# Side-chain swaps in a minibinder for spore coat protein Z

The site on spore coat protein Z, from Bacillales, mixes oily side chains with polar groups across helices, strands and loops. A binder must cover the oily parts while repaying each polar group for the water it loses.

Target: MTCGGKYDSGNCVSDILREIADAQSDLLNDCVTSCEQSIADLLGDTSPSNNLDTVPVILYCKGTCKPFKGYGVPADDLGDAFASFYFRVKSVDKDNCAVLELLREEDDHGKDHKDHNQKDPRSPVQQNTSDLEVTGVCITVDLDCFCHITCLPAISAF

Starting 66-residue binder: SEALEEQVREELADEQELLRHKAENGEADRMTTIMPMEFEGRRLIVQADMTLLPSGEIEMDVRVLN

Structure prediction before any mutation:
């Protein structure tokens, strides 16, 4: 793969997240990450979307291989803690520490706001993703704690 | 190989269920999972590109990255 292998840290999760972070910053998408490139290749889709800005990812904890659930407290209207299985990578540093932003469906699509199933979802399947948006809630993680990664198709989360 | 693909399909059963659920809700019809696995005494990094076809079948393209 011509753009693949840009990073080779020995941690495939870290390498992939760095490629995703680069692609999310690059408005021209000249070097698509392996996840985005594979999606485009599979679908034969060569039309870049000018509005796509986020590749949602699921991270899986080492040892259990279960999806990682991130918790955060929004700084704005809710004031309540919430959880998400879907993240937008913001940065990955040289020590494999990543800043991830929690993604979730906005309240007008998540009419289960008082329903703890969507505020604290039990699984990536149970969490609604039809309209994932950035939340402004960021967490820092050690990428050595994860064993694999799932990428969803790129979306407009802003 | 066919044996590798079968092992990957078994390992990704939960991810296939996730894709079916998201596709039924019109949320996504494709996903990519990248994971390490042990196969025939070797440690591989595999990329599985999954697409839900209109037939209801999941097409899976497995590549070894290392």
């Amino acid at each position: 793969m011509t753009c693949g292998g840009k990073y080779d840290s020995g941690n495939c999760v870290s390498d992939i997240l760095r490629e995703i972070a680069d692609a999310q910053s690059d408005l021209l998408n000249d070097c698509v990450t392996s996840c985005e490139q594979s999606i485009a290749d599979l679908l034969g889709d060569t039309s870049p979307s000018n509005n796509l800005d986020t590749v949602p990812v699921i991270l899986y904890c080492k040892g259990t291989c279960k999806p990682f659930k991130g918790y955060g407290v929004p700084a704005d209207d809710l004031g309540d803690a919430f959880a998400s299985f879907y993240f937008r990578v913001k940065s990955v540093d040289k020590d494999n520490c990543a800043v991830l932003e929690l993604l979730r469906e906005e309240d007008d699509h998540g009419k289960d706001h008082k329903d703890h199933n969507q505020k604290d979802p039990r699984s990536p399947v149970q969490q609604n993703t039809s309209d994932l948006e950035v939340t402004g809630v960021c967490i820092t993680v050690d990428l050595d704690c994860f064993c694999h990664i799932t990428c969803l198709p790129a979306i407009s989360a802003f | 190989s066919e044996a590798l693909e079968e092992q990957v399909r078994e390992e990704l059963a939960d991810e296939q269920e996730l894709l079916r659920h998201k596709a039924e809700n019109g949320e996504a019809d494709r996903m990519t999972t990248i994971m390490p696995m042990e196969f025939e005494g070797r440690r591989l990094i595999v990329q599985a590109d999954m697409t839900l076809l209109p037939s209801g079948e999941i097409e899976m393209d497995v590549r070894v990255l290392n």

All structures and binding effects here are a model's estimates, not measurements. Each candidate is built from and compared with the parent, the best design so far, which changes only when a candidate beats it.

## R30K

Binder R30 lies in the first strand and has no assignable contacts, since the starting design lacks a reliable pose. Could you tell me whether R30K improves affinity?

Result: No, predicted affinity drops. Lysine keeps the positive charge and the pose stays uncertain, so no contact explains the loss.

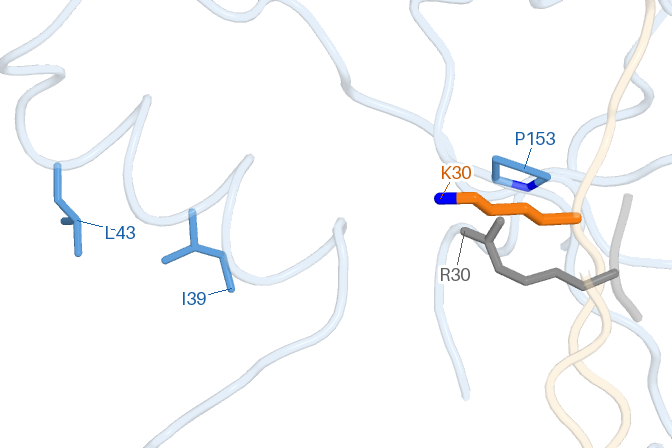
R30K near target I39, L43 and P153, with the old side chain gray, the new one orange and target residues blue. Each close-up shows one of several predicted models, with close polar atoms joined by dashes; the description keeps to bonds found in a majority of the models.

## A28Y

Binder A28 sits in the loop before that strand, also without known partners. Should I expect A28Y to boost binding?

Result: Yes, a boost is predicted. A defined pose appears, with Y28 against target L152 and P153. The broad ring probably covers nonpolar surface that a methyl group cannot reach. This candidate becomes the parent.

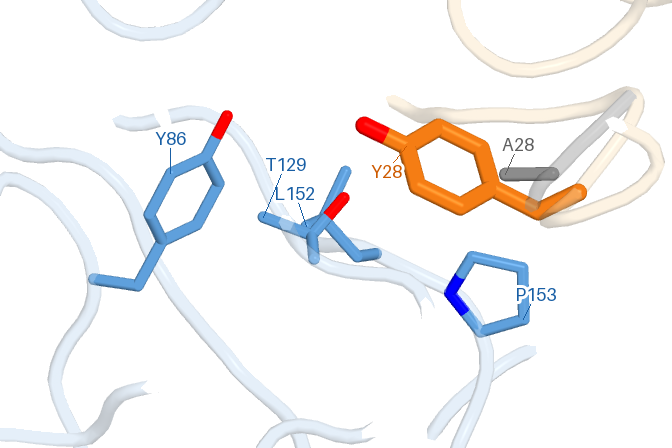
A28Y with target Y86, T129, L152 and P153.

## K22E and Q47L

Binder K22, in the first helix, hydrogen-bonds to target T129 and the Q127 backbone. Binder Q47, in the second strand, grazes target T33, S34 and C35. True or false: K22E with Q47L would outperform the parent.

Result: False, it is predicted to underperform badly, with no dependable pose. Glutamate cannot replace lysine as a hydrogen-bond donor, though Q47L may share the blame.

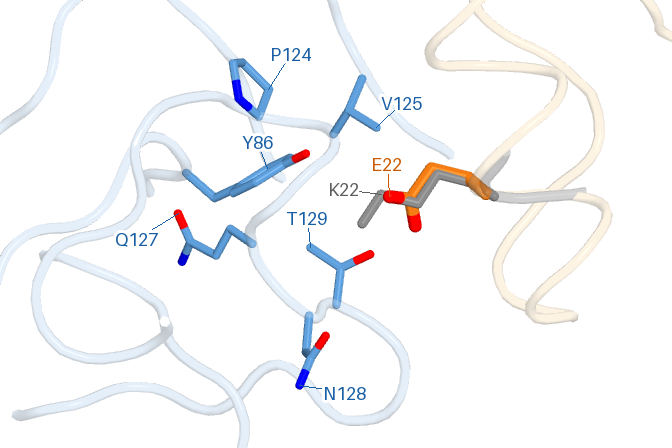
K22E, overlaid on the parent's pose, with target P124, V125, Q127 and T129.

## K22Q and T33I

Binder K22 bonds to target Q127 and T129, while binder T33, in the first strand, hydrogen-bonds to target T150. Do K22Q and T33I push affinity up or down?

Result: Far down, in the prediction, and the pose becomes uncertain. One swap removes a charge and the other a hydroxyl; either could matter.

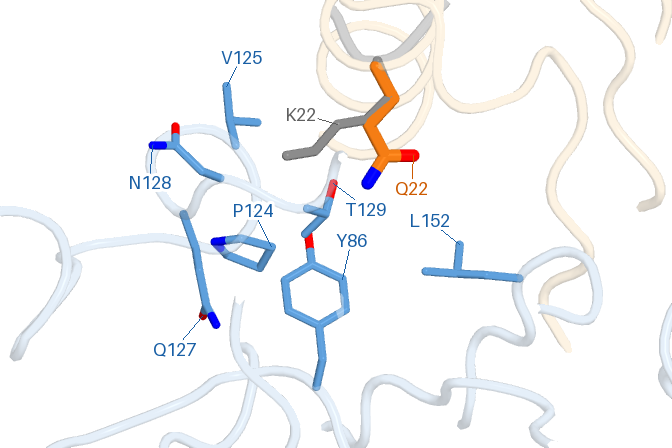
K22Q, overlaid on the parent's pose, with target P124, V125, Q127 and T129.

## Y28Q

Binder Y28 rests on target L152 and P153. Is the effect of Y28Q on affinity positive, negative or null?

Result: Strongly negative, as modelled. The binder no longer settles in place. Flexible, polar glutamine is presumably a poor substitute for a ring on this nonpolar patch.

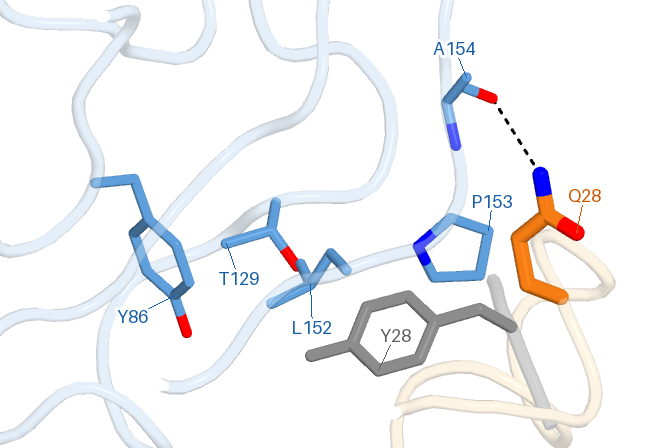
Y28Q with target Y86, L152 and P153.

## K22Q

Binder K22 reaches the target loop at Q127 and T129. Should I worry that K22Q alone might wreck binding?

Result: Yes, binding is predicted to worsen sharply, without a trustworthy pose. This swap suffices even with binder T33 intact. Glutamine can donate hydrogen bonds, so lysine's charge or reach seems to be what counts.

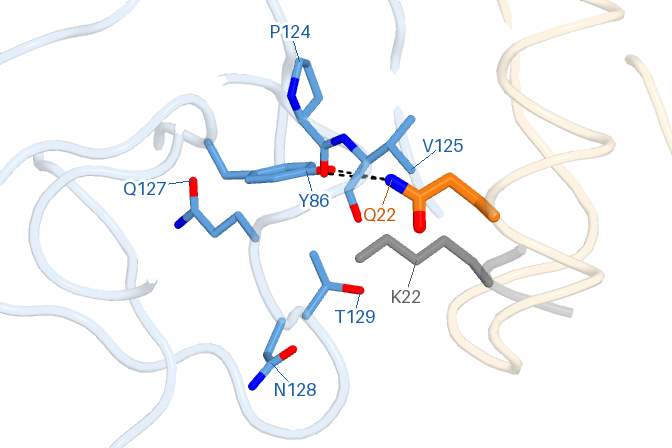
K22Q with target P124, V125, Q127 and T129.

## E27Y

Binder E27, in the loop, lies against target T129 and S130, hydrogen-bonding to T129 and the S130 backbone. Can you say whether E27Y improves affinity?

Result: No, computed affinity falls, and the placement becomes unclear. A bulky neutral ring probably suits these polar partners less well than a carboxylate.

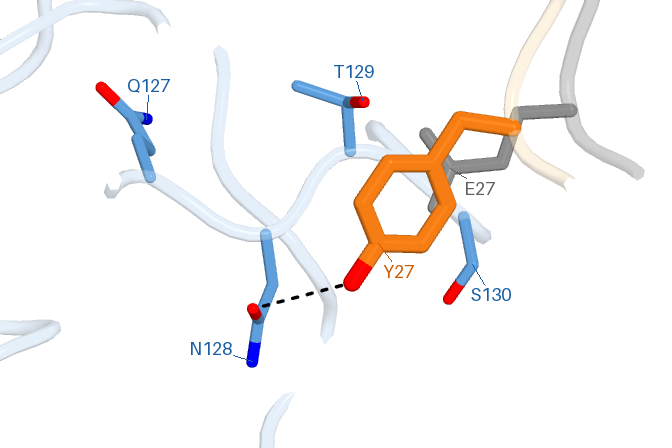
E27Y with target Q127, N128, T129 and S130.

## R30Y and Q47Y

Binder R30 contacts target Q37 and P153 and forms a salt bridge with D41. Binder Q47 skims target T33, S34 and C35. Should I expect R30Y with Q47Y to strengthen binding?

Result: No, expect a decline. Y30 keeps the packing but offers target D41 only a hydrogen bond, while Y47 settles against target T33 and S34. Losing the ion pair may outweigh the added packing, but neither swap is isolated.

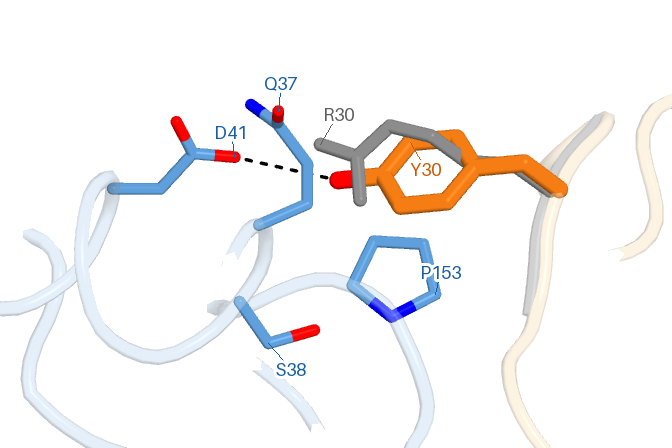
R30Y with target Q37, S38, D41 and P153.

## E15K and Y28D

Binder E15, in the first helix, touches and hydrogen-bonds to target Y60. Binder Y28 covers target L152 and P153. True or false: E15K with Y28D would beat the parent.

Result: False, it is predicted to fall far behind, with no clear pose. Losing the ring could suffice, given Y28Q, so the charge reversal at 15 cannot be judged.

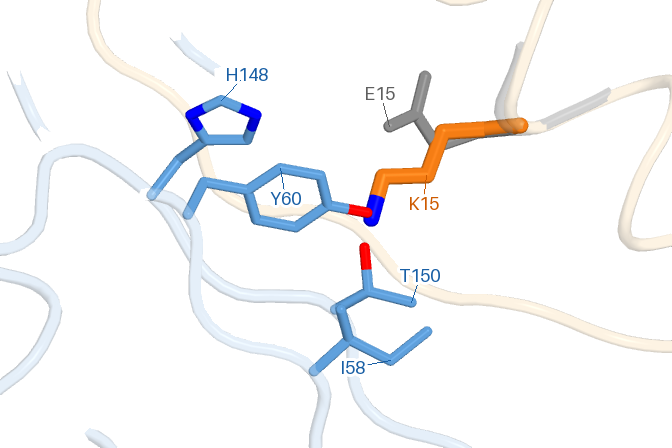
E15K, overlaid on the parent's pose, with target I58, Y60, H148 and T150.

## E27Q and M31H

Binder E27 bonds to target T129 and S130; binder M31, in the first strand, leans on target T150 and L152. Which way do E27Q and M31H move affinity?

Result: Steeply down, by prediction, leaving the pose unresolved. The loop loses a charge and a pliable nonpolar side chain becomes a polar ring; their costs cannot be separated here.

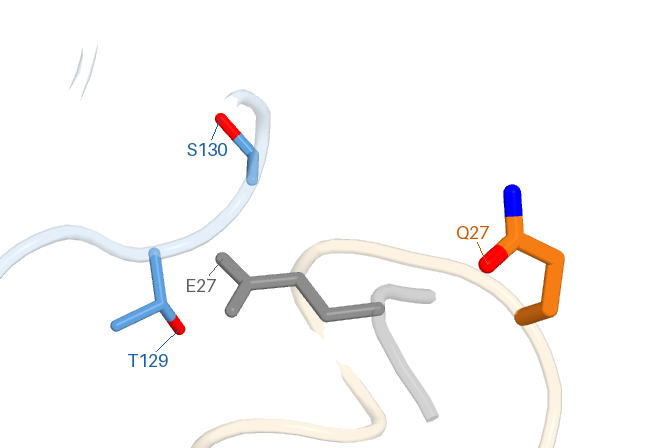
E27Q, overlaid on the parent's pose, with target T129 and S130.

## T32I and Q47E

Binder T32, in the first strand, pairs backbone to backbone with target C151. Binder Q47 only brushes target T33, S34 and C35. Is the effect of T32I with Q47E positive, negative or null?

Result: Positive, as computed. I32 keeps the backbone bond and adds packing on target C35, while E47 remains marginal. Binder Y28 trades target P153 for packing and a hydrogen bond with Y86, binder I45 reaches target C3, and binder R30 loses target D41 and P153. The extra nonpolar contact may help, but neither swap can claim the gain alone. Both enter the new parent.

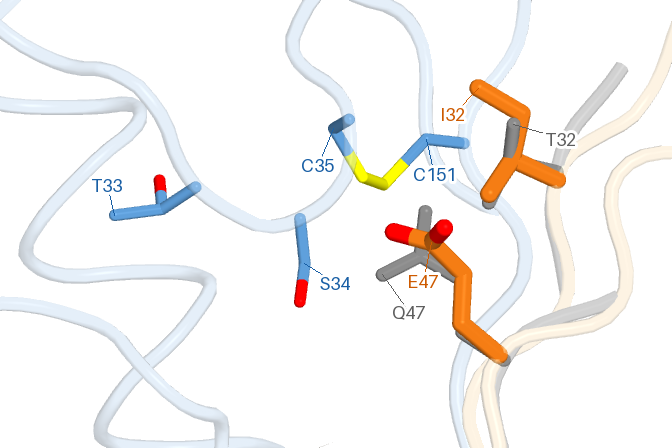
T32I and Q47E with target T33, S34, C35 and C151.

## E27Q

Binder E27 now hydrogen-bonds to the side chain and backbone of target T129, and still touches S130. Might E27Q alone damage binding?

Result: Yes, binding is predicted to weaken. Q27 keeps these contacts and even bonds to target S130, while binder I32 and I45 lose target C35 and C3. Local contacts do not explain the decline; perhaps a charged acceptor makes stronger bonds.

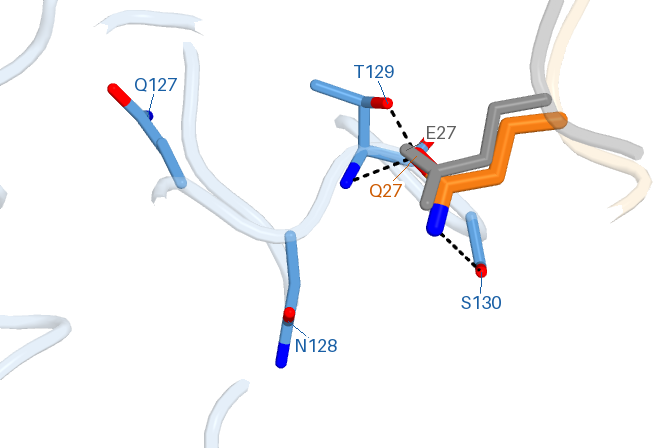
E27Q with target Q127, N128, T129 and S130.

## L65F

Binder L65, near the chain's end, packs against target C3. Would you tell me whether L65F improves affinity?

Result: No, modelled affinity drops. F65 finds no lasting partner, suggesting that the stiffer ring fits this spot less well than leucine.

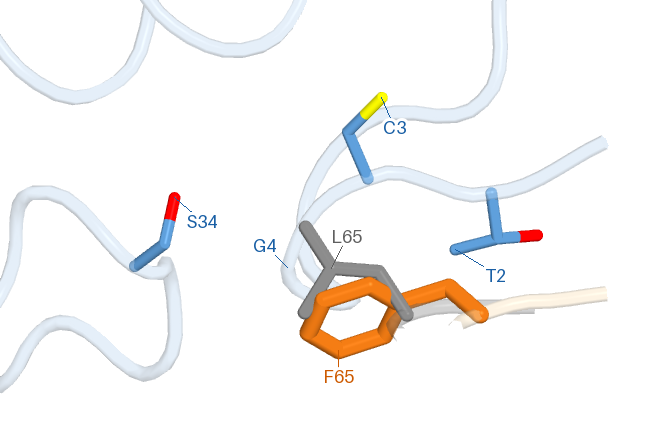
L65F with target T2, C3, G4 and S34.

## K22E and P36R

Binder K22 now lies on target V125 and hydrogen-bonds to T129 and the backbones of P124, V125 and Q127. Binder P36, in the first strand, lightly meets target C12, C147 and H148. Should I expect a boost from K22E with P36R?

Result: No, expect a large decline and no settled pose. Backbone carbonyls favor a positive donor and would probably repel glutamate. The role of P36R remains unknown.

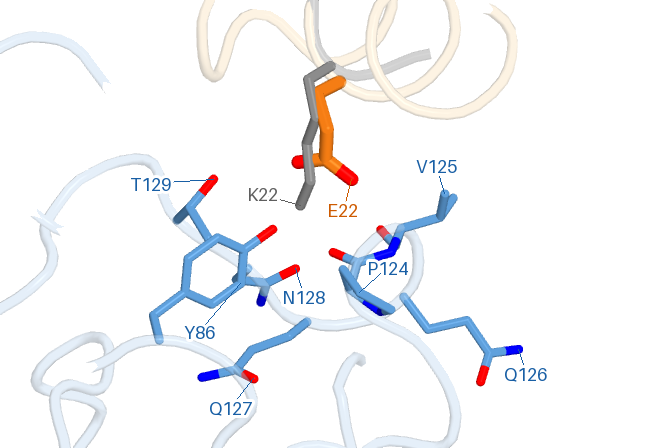
K22E, overlaid on the parent's pose, with target P124, V125, Q127 and T129.

## E27Q and Y28P

Binder E27 engages target T129 and S130. Binder Y28 packs against target L152 and Y86, hydrogen-bonding to the latter. True or false: E27Q with Y28P would outdo the parent.

Result: False, it is predicted to do much worse, and its position is uncertain. E27Q alone costs less, so proline probably adds harm by removing the aromatic ring and constraining the loop.

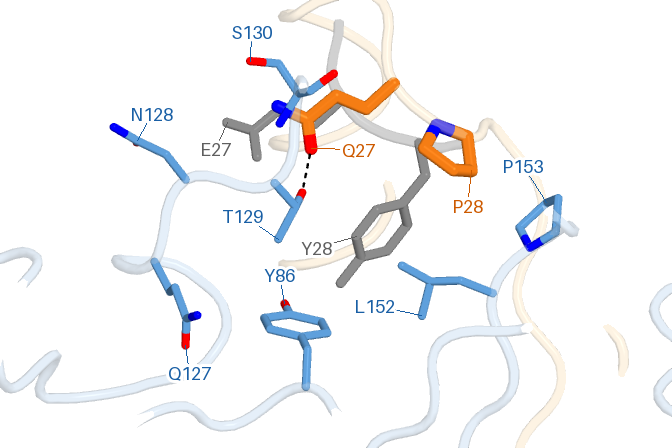
E27Q and Y28P with target Y86, T129, S130 and L152.

## E15H and I32T

Binder E15 contacts and hydrogen-bonds to target Y60. Binder I32 touches target C35 and pairs with the C151 backbone. In your view, do E15H and I32T send affinity up or down?

Result: Far up, in the model. H15 packs against target Y60 and H148 and hydrogen-bonds to H148, while T32 retains only the backbone bond. Binder D14 gains a salt bridge with target K66; binder M31 and I45 lose target L152 and C3. Histidine plausibly suits its aromatic neighbors, though the swaps are not tested apart. Both carry forward, restoring the original threonine.

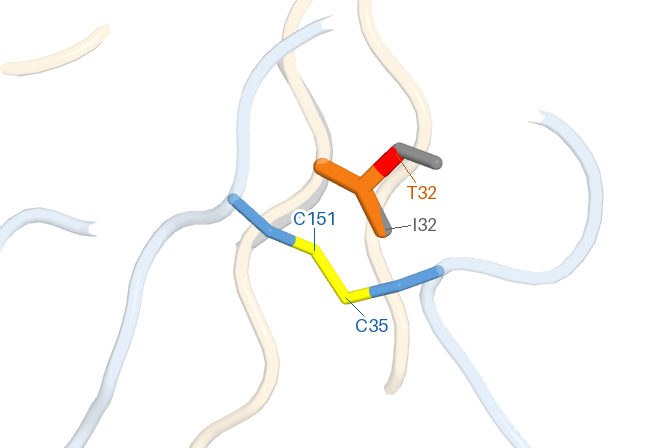
I32T with target C35 and C151.

## L18K and L65R

Binder L18, in the first helix, nestles against target P124 and V125. Binder L65 now just skirts target T33 and S34. Is the effect of L18K with L65R positive, negative or null?

Result: Heavily negative, by prediction, with no reliable pose. Placing a charge against proline and valine is the likelier cause, although L65R may contribute.

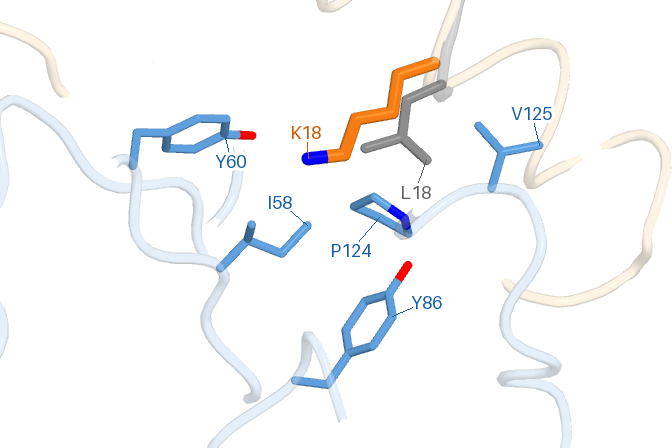
L18K, overlaid on the parent's pose, with target Y60, Y86, P124 and V125.

## I34K and R63K

Binder I34, in the first strand, packs among target C12, I16, S34 and I149 and pairs with the I149 backbone. Binder R63, in the third strand, hydrogen-bonds to the backbone of target T33. Should I fear for binding with I34K and R63K?

Result: Yes, it is predicted to worsen. K34 keeps the backbone bond but packs only on target I16, and K63 has no stable partner. Binder H15 gains a bond to target Y60, while binder D14 and R30 lose target K66 and Q37. Lysine probably fits the largely oily pocket poorly, but both swaps shed contacts.

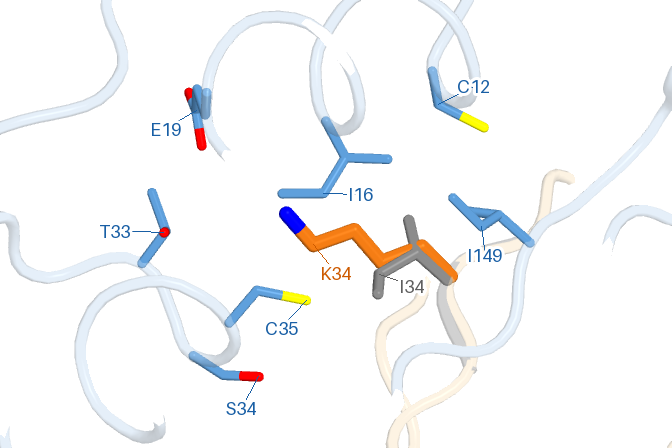
I34K with target C12, I16, S34 and I149.

## H15D and E27Q

Binder H15 sits against target Y60 and H148, bonding to H148; binder E27 holds target T129 and S130. Could you tell me whether H15D with E27Q improves affinity?

Result: No, predicted affinity drops sharply. D15 keeps no packing and bonds only to target Y60, whereas Q27 preserves its contacts. Binder D14 and E47 lose target K66 and S34. E27Q costs less in the earlier parent, so losing the histidine ring probably deepens the fall.

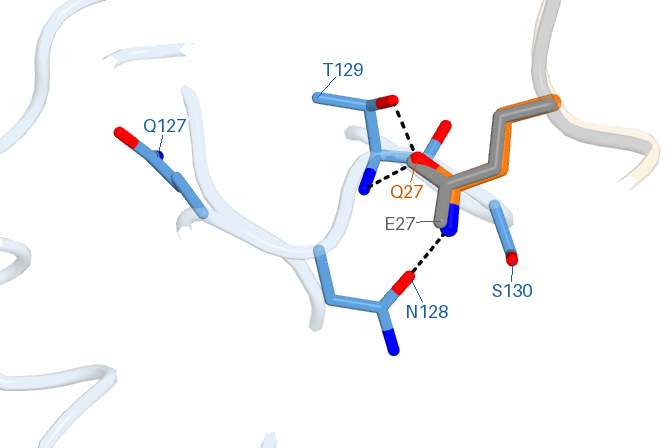
E27Q with target Q127, N128, T129 and S130.

## The best design

The E15H and I32T candidate is the best overall. It differs from the start by E15H, A28Y and Q47E, has a confidently modelled interface, and is predicted to bind far better.

Final binder: SEALEEQVREELADHQELLRHKAENGEYDRMTTIMPMEFEGRRLIVEADMTLLPSGEIEMDVRVLN

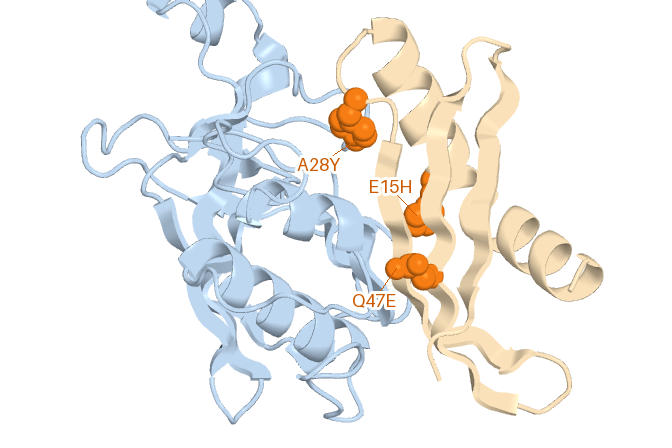
The final complex, with the target pale blue, the binder pale orange and side chains that differ from the start as orange spheres.

## What this target wants

The predictions most clearly favor an aromatic ring at binder position 28, against target Y86 and L152, and lysine at 22, facing the backbone of the target's P124 to Q127 loop. They also favor glutamate at 27, beside target T129 and S130.

The binder's first strand pairs with target C151 and I149 through the backbones of T32 and I34. Evidence from paired swaps suggests histidine at binder 15 for target Y60 and H148, nonpolar side chains at 18, 31 and 34, and a hydroxyl at 33 for target T150. Binder D14 and R63 add polar contacts, while the value of E47 remains unresolved.

The predictions argue against removing the charges at 22 and 27, giving up the ring at 28, or placing charges on the oily patches. Even a swap that preserves local contacts, as E27Q does, can lower predicted affinity.